# Fitting a nanobody to the strands and loops of a YtkA-like domain

How do you grip a protein surface where greasy side chains sit right beside hydroxyls and charges? Covering a nonpolar patch is usually rewarding, but any polar group covered along with it loses its water and needs a new partner. That is the problem posed by this site on a YtkA-like domain-containing protein from unclassified Gammaproteobacteria. Every structure and every effect on binding described here is computed, and none is measured.

Target sequence: MKKNKFHASTLWTTALFLLLPLSIIAAESGIEATQGKSWKSAAGKFRVSYSSELEPIIINQIHHWILHLETIDGEPVPDAEIIVTGGMPAHNHGLPTSPRSTQYLGNGDYQIEGMRFHMAGYWEITVTINTGGVSDMVLIPLEL

Starting nanobody (VHH): EVQLVESGGGLVQAGGSLRLSCVASGINLGYRLLAWYRQPPGNERDWVATIDPETTLYADSVKGRFTVSRDNAKNTLYLQMNSLEPEDTATYYCWDARDDIWGQGTLVTVSS

Residues are numbered sequentially along each chain, with no antibody numbering scheme. The target offers strands carrying Y122, E124, T126, M137 and L139, a loop running from K40 to K45, and a helical residue, P89. The starting binder meets these with all three CDRs and with framework residues Y37 and W47. Each trial modifies the best design so far, called the template, and is compared with it.

## Trial 1: D52→T

D52→T in CDR2 is predicted to be damaging, so the template stays. The binder's aspartate hydrogen-bonds to target T85 and T126 and rests against T126 and M137. Threonine is neutral and branched close to the backbone, and may be unable to reach the same partners. That is only an inference, as the variant has no reliable pose.

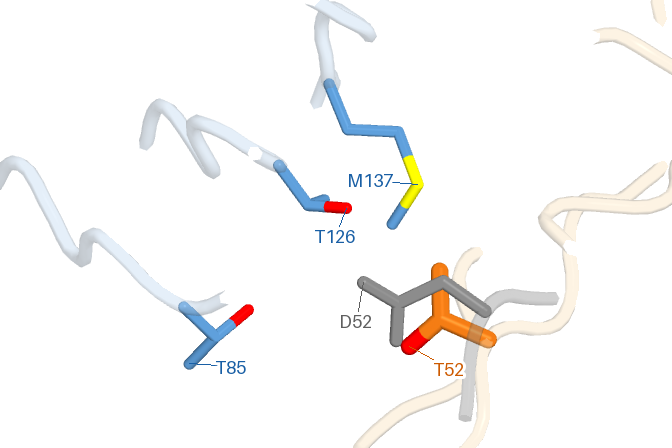
D52→T near target T85, T126 and M137, with the old side chain in gray, the new one in orange and target residues in blue. Throughout, dashed lines are the polar contacts of just the one model drawn; only those that persist from model to model count as bonds in the text.

## Trial 2: P53→S

P53→S, also in CDR2, ranks higher and becomes the template. Neither proline nor serine touches the target consistently, and binder D52 even loses its hydrogen bond to target T126. Removing the proline ring may let the loop relax, but the contacts do not explain the gain.

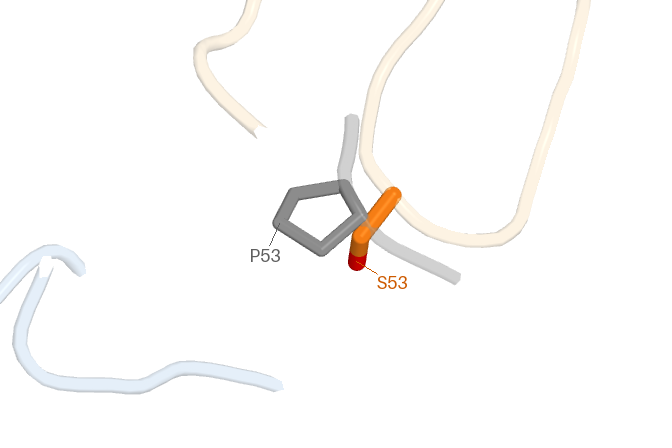
P53→S, with no target residue near enough to be drawn.

## Trial 3: R98→M

R98→M in CDR3 is expected to reduce affinity sharply and is dropped. The binder's arginine lies against target Y122 and E124 and forms a salt bridge with E124. Methionine keeps a long, flexible chain but offers nothing to a carboxylate. No dependable pose emerges, and the missing charge is a plausible cause.

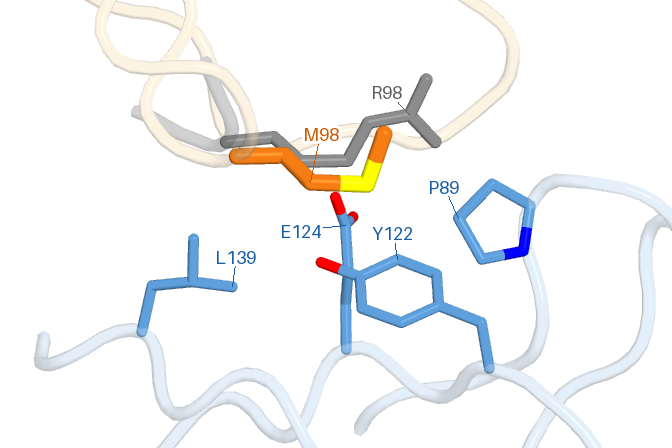
R98→M beside target P89, Y122, E124 and L139.

## Trial 4: R98→Y

With R98→Y, the binder ranks far lower, and arginine stays. Tyrosine could in principle stack on target Y122 or donate a hydrogen bond to target E124, yet the variant has no convincing placement. A neutral ring seems a poor replacement for the salt bridge.

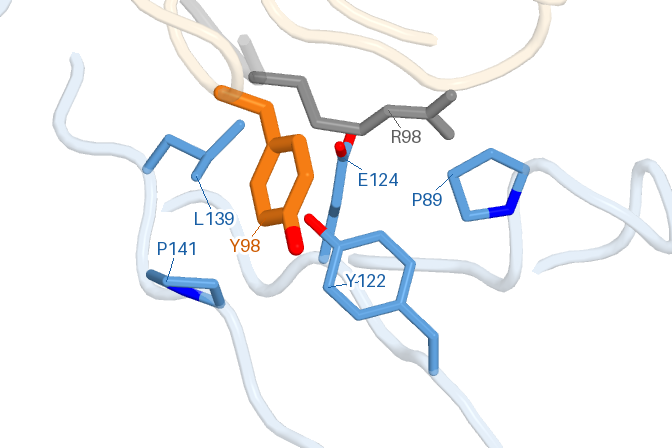
R98→Y among target P89, Y122, E124, L139 and P141.

## Trial 5: D52→H

D52→H is predicted to strengthen binding and is carried forward. In the current template, the binder's aspartate only packs against target M137. Histidine keeps that contact, adds packing on target T126 and restores the hydrogen bond to it. Binder R98 also gains contact with target P89.

An imidazole offers both a flat face and hydrogen-bonding nitrogens, which suits a spot where a methionine adjoins a hydroxyl. The threonine of trial 1 is polar too, so reach and shape probably matter.

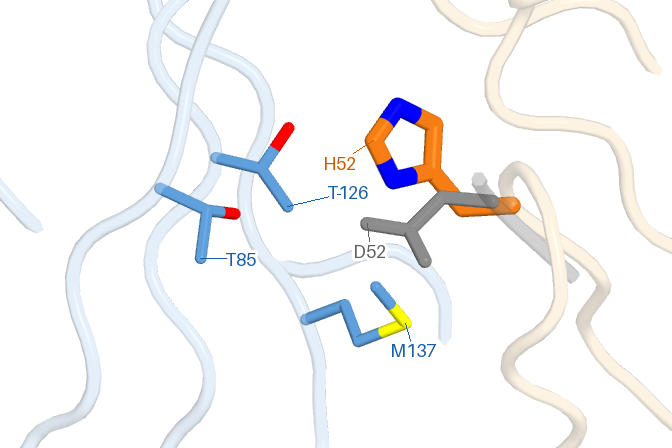
D52→H next to target T85, T126 and M137.

## Trial 6: W95→E

W95→E in CDR3 is computed to be strongly unfavorable and is discarded. The binder's tryptophan covers target A42, whose methyl group is a natural partner for an aromatic ring and a poor one for a charge. The variant cannot be placed with confidence, so lost packing cannot be separated from any disturbance of the nanobody itself.

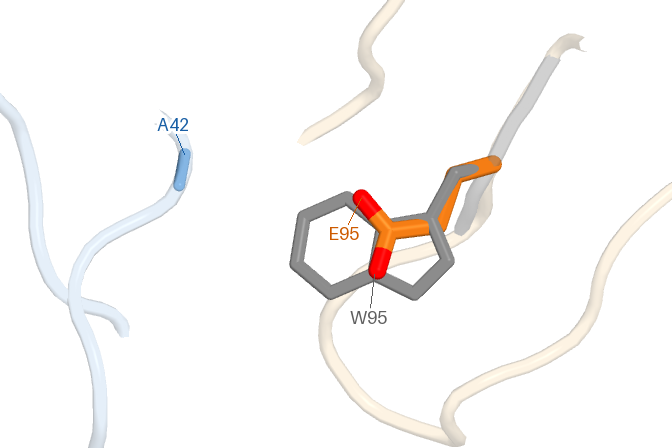
W95→E near target A42, with the variant laid onto the earlier design's pose.

## Trial 7: A97→M

A97→M in CDR3 is expected to enhance affinity greatly and gives the new template. The binder's alanine touches only target L139. Methionine keeps that contact and extends to target S41 and A42, so a single side chain now spans strand and loop. The likely explanation is that a flexible, nonpolar chain fills space that alanine leaves empty, without bringing a charge that needs a partner.

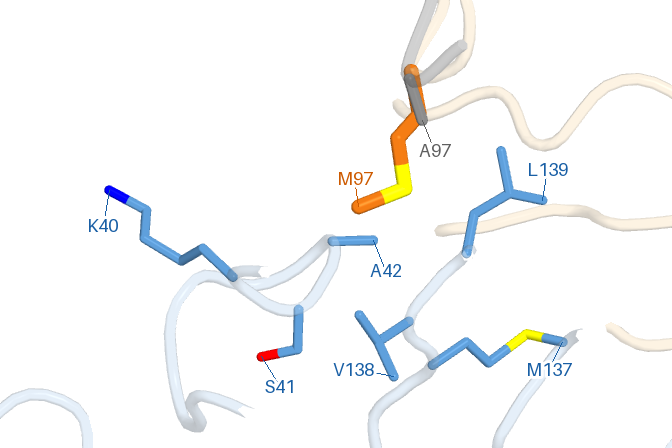
A97→M between target K40, S41 and A42 and target M137, V138 and L139.

## Trial 8: L33→G/T50→G/L57→A/R98→Y

L33→G/T50→G/L57→A/R98→Y ranks far lower, leaving the template unchanged. Binder position 33 trades packing on target L139 for a backbone hydrogen bond to target E124, and position 50 remains marginal. A57 keeps target D136 and M137 but loses S135, while Y98 packs on target P89, Y122 and E124 without a salt bridge.

The pose shifts, drawing binder Y31 toward target H93 and G94 and binder R32 onto target P89. Binder Y37 loses its hydrogen bond to the target A42 backbone, and binder W95 and H52 leave target A42 and M137, respectively. R98→Y is costly alone, so the other substitutions cannot be judged individually.

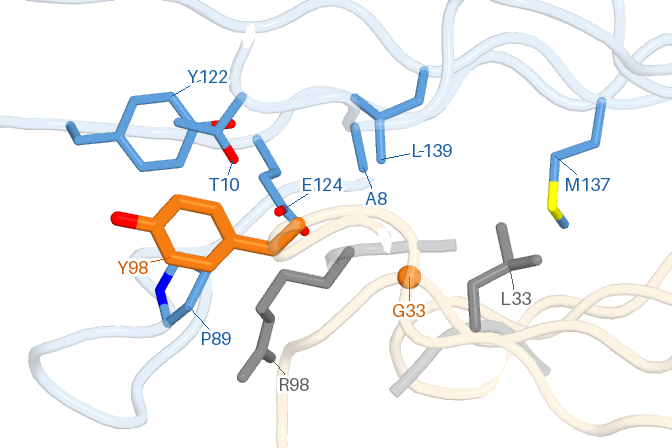
R98→Y and L33→G, with target residues including P89, Y122, E124, M137 and L139.

## Trial 9: Y31→F/L33→I/L57→T/R98→K

Y31→F/L33→I/L57→T/R98→K is predicted to weaken binding severely and is not kept. Binder F31 still packs on target N92 but lacks tyrosine's hydrogen bond to it. I33 touches target M137 as well as L139, and binder T50 settles against target A42 and M137. T57 only grazes target S135, where leucine covers S135, D136 and M137. K98 keeps the salt bridge to target E124 but packs on Y122 and L139 instead of P89 and E124.

The blame cannot be assigned to one substitution, but a salt bridge from position 98 is evidently not enough to carry the interface.

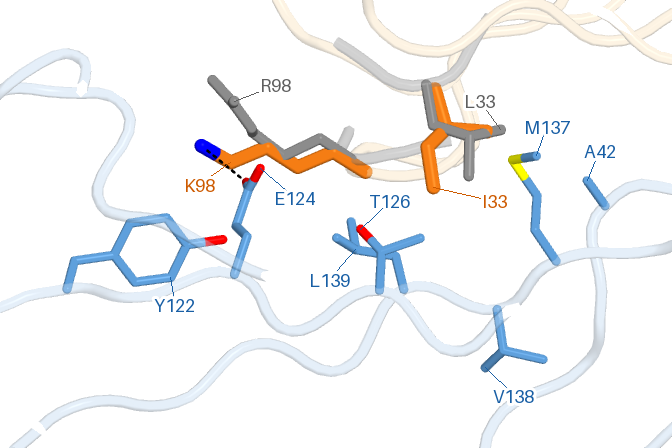
R98→K and L33→I, with target residues including A42, Y122, E124, M137 and L139.

## Trial 10: M97→E

M97→E is predicted to be highly damaging, so methionine remains. Glutamate is similar in length, but it would bring a carboxylate to where methionine meets target S41, A42 and L139. Stripping water from a charge in this largely nonpolar spot is probably expensive, though there is no trustworthy pose to inspect.

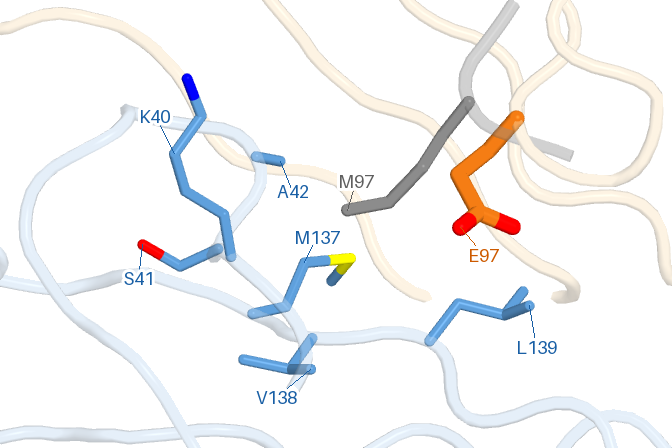
M97→E with target K40, S41, A42, M137, V138 and L139.

## Trial 11: L33→I/H52→Y/L57→A/R98→G

L33→I/H52→Y/L57→A/R98→G is computed to be very unfavorable and is set aside. The substitutions reshape the binder leucine on target L139, enlarge the ring on target T126 and M137, shorten the leucine along target S135 to M137 and remove the partner of target E124. With so much altered and no credible pose, no single cause stands out.

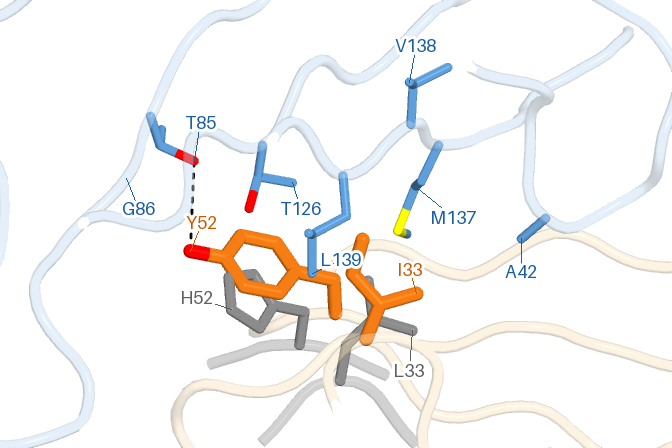
H52→Y and L33→I, with target residues including A42, T85, T126, M137 and L139.

## Trial 12: G30→S/Y31→T/E54→G/T55→I

G30→S/Y31→T/E54→G/T55→I is predicted to be advantageous, and all four substitutions enter the template. Binder positions 30 and 54 have no persistent target contact before or after. Position 31 gives up its packing and hydrogen bond with target N92 and instead rests on target P89. I55 packs on target M137, as threonine does, but with a wholly nonpolar side chain.

Binder L33 also gains contact with M137, and binder H52 recovers its hydrogen bond to target T126, which the previous template's model lacks. Better coverage of M137 is a reasonable reading, although no substitution is tested alone.

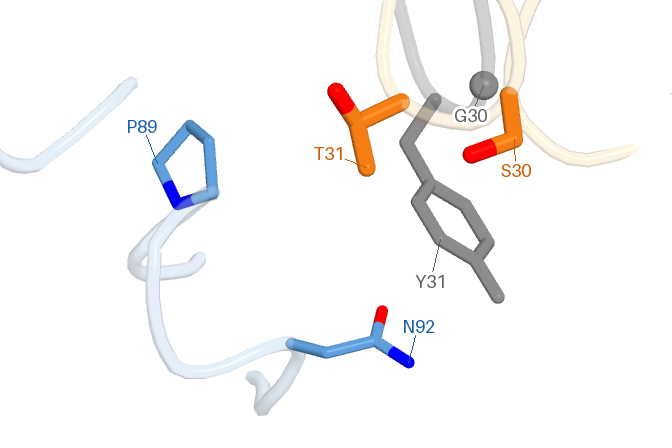
Y31→T and G30→S near target P89 and N92.

## Trial 13: R98→G

R98→G is expected to reduce affinity and is not adopted. Glycine only brushes target E124 and L139, giving up arginine's salt bridge and its packing on target P89. Binder L33 and L57 also lose contact with target A42 and M137, respectively. However, binder R32 now forms a salt bridge with E124. That stand-in may explain why the penalty is milder than for methionine or tyrosine, although those trials use an earlier template.

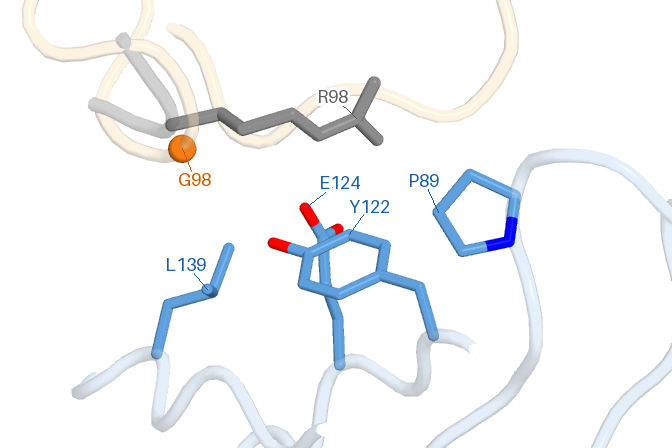
R98→G beside target P89, Y122, E124 and L139.

## Trial 14: M97→K

M97→K ranks far below the template and goes no further. The binder's lysine still touches target L139 but loses target S41 and A42. Since both glutamate and lysine fare badly here, length alone seems insufficient, and the spot appears to disfavor a charge of either sign.

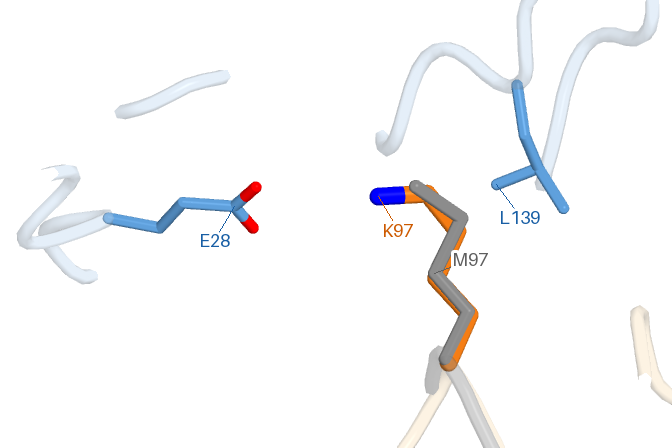
M97→K with target E28 and L139, the old binder laid onto the new pose.

## Trial 15: R98→T

R98→T is predicted to weaken binding greatly, and arginine is retained. Threonine makes only glancing contact with target Y122, E124 and L139, and no replacement salt bridge appears. The loosening spreads: binder L33 leaves target A42, binder W47 leaves target K45, and binder M97 leaves target L139. This suggests that R98 also helps hold other parts of the interface in place.

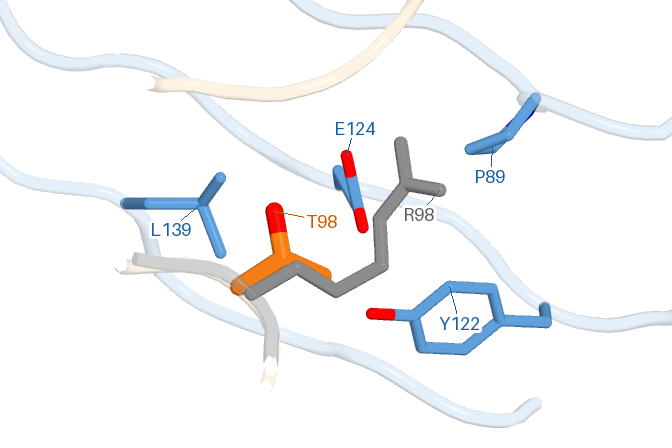
R98→T beside target P89, Y122, E124 and L139.

## Trial 16: T50→N/L57→P/M97→L/R98→M

T50→N/L57→P/M97→L/R98→M is computed to be strongly unfavorable, so the template stands. The binder adopts a different pose. N50 packs on target M137, which threonine only skims, and P57 touches target T128 instead of S135 to M137. L97 contacts target M137 and L139 but misses S41 and A42, and M98 packs on target P89 and E124 with no salt bridge. Because R98→M is very costly alone, this says little about leucine at 97.

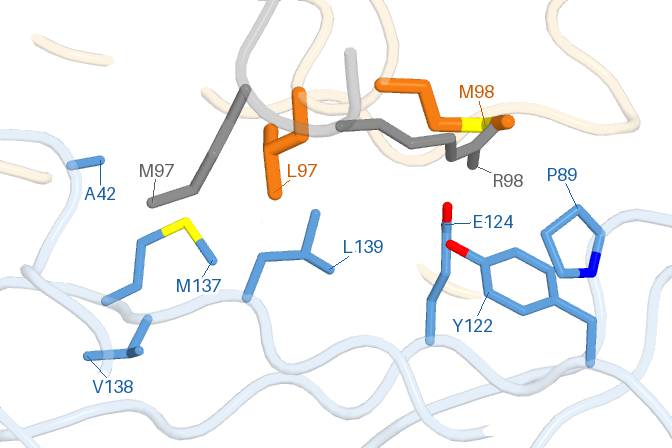
M97→L and R98→M, with target residues including A42, P89, E124, M137 and L139.

## Trial 17: L57→R

L57→R in CDR2 is expected to reduce affinity drastically and is rejected. The binder's leucine lies along target S135, D136 and M137. Arginine might look like a partner for D136, but the variant yields no reliable pose. Compact nonpolar packing probably suits this stretch better than a long, charged side chain.

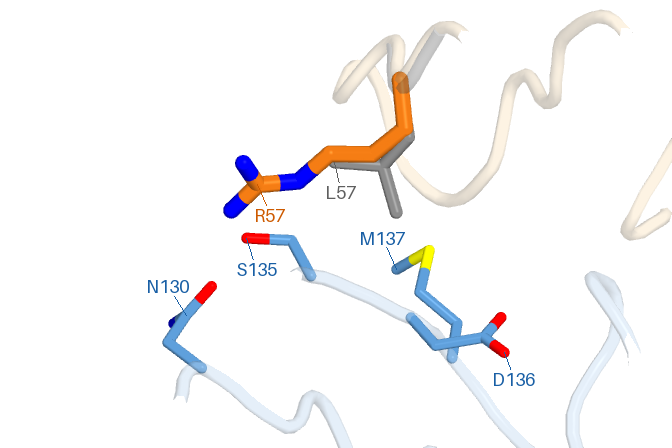
L57→R near target N130, S135, D136 and M137, with the variant laid onto the earlier design's pose.

## The resulting design

The best design is the template from trial 12, carrying G30→S/Y31→T/D52→H/P53→S/E54→G/T55→I/A97→M. It ranks far higher than the starting nanobody, and its interface is predicted with confidence.

Final sequence: EVQLVESGGGLVQAGGSLRLSCVASGINLSTRLLAWYRQPPGNERDWVATIHSGITLYADSVKGRFTVSRDNAKNTLYLQMNSLEPEDTATYYCWDMRDDIWGQGTLVTVSS

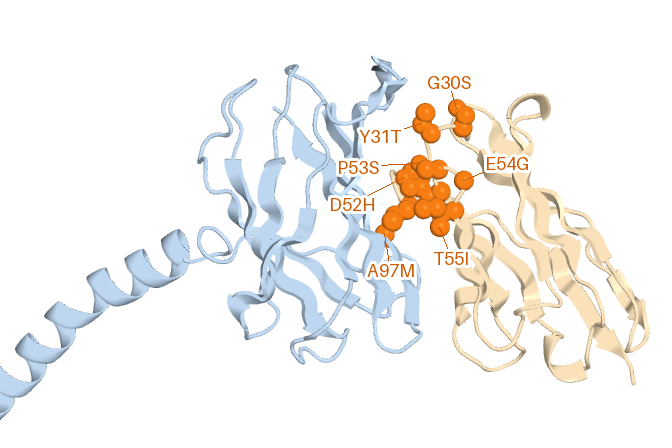
The whole final complex, with the target in pale blue, the binder in pale orange and side chains that differ from the start as orange spheres.

## What this target wants from a binder

The predictions favor nonpolar coverage of target A42, M137 and L139. Methionine at binder position 97, spanning loop and strand, gives the largest gain. Binder L33, I55 and L57 surround target M137, while binder W95 covers target A42. In the framework, Y37 hydrogen-bonds to the A42 backbone and W47 packs on target A43 and K45, though neither is tested by substitution.

The polar groups are best served by arginine at binder position 98, paired with target E124 and resting on P89, and by histidine at position 52, which packs on target M137 and can hydrogen-bond to T126. The binder's hydrogen bond to target N92 appears dispensable.

The changes to avoid, by these predictions, are a neutral residue at binder position 98, threonine at 52, glutamate or lysine at 97, glutamate at 95 and arginine at 57. The favored binder keeps charge away from the nonpolar patch and places an arginine against target E124.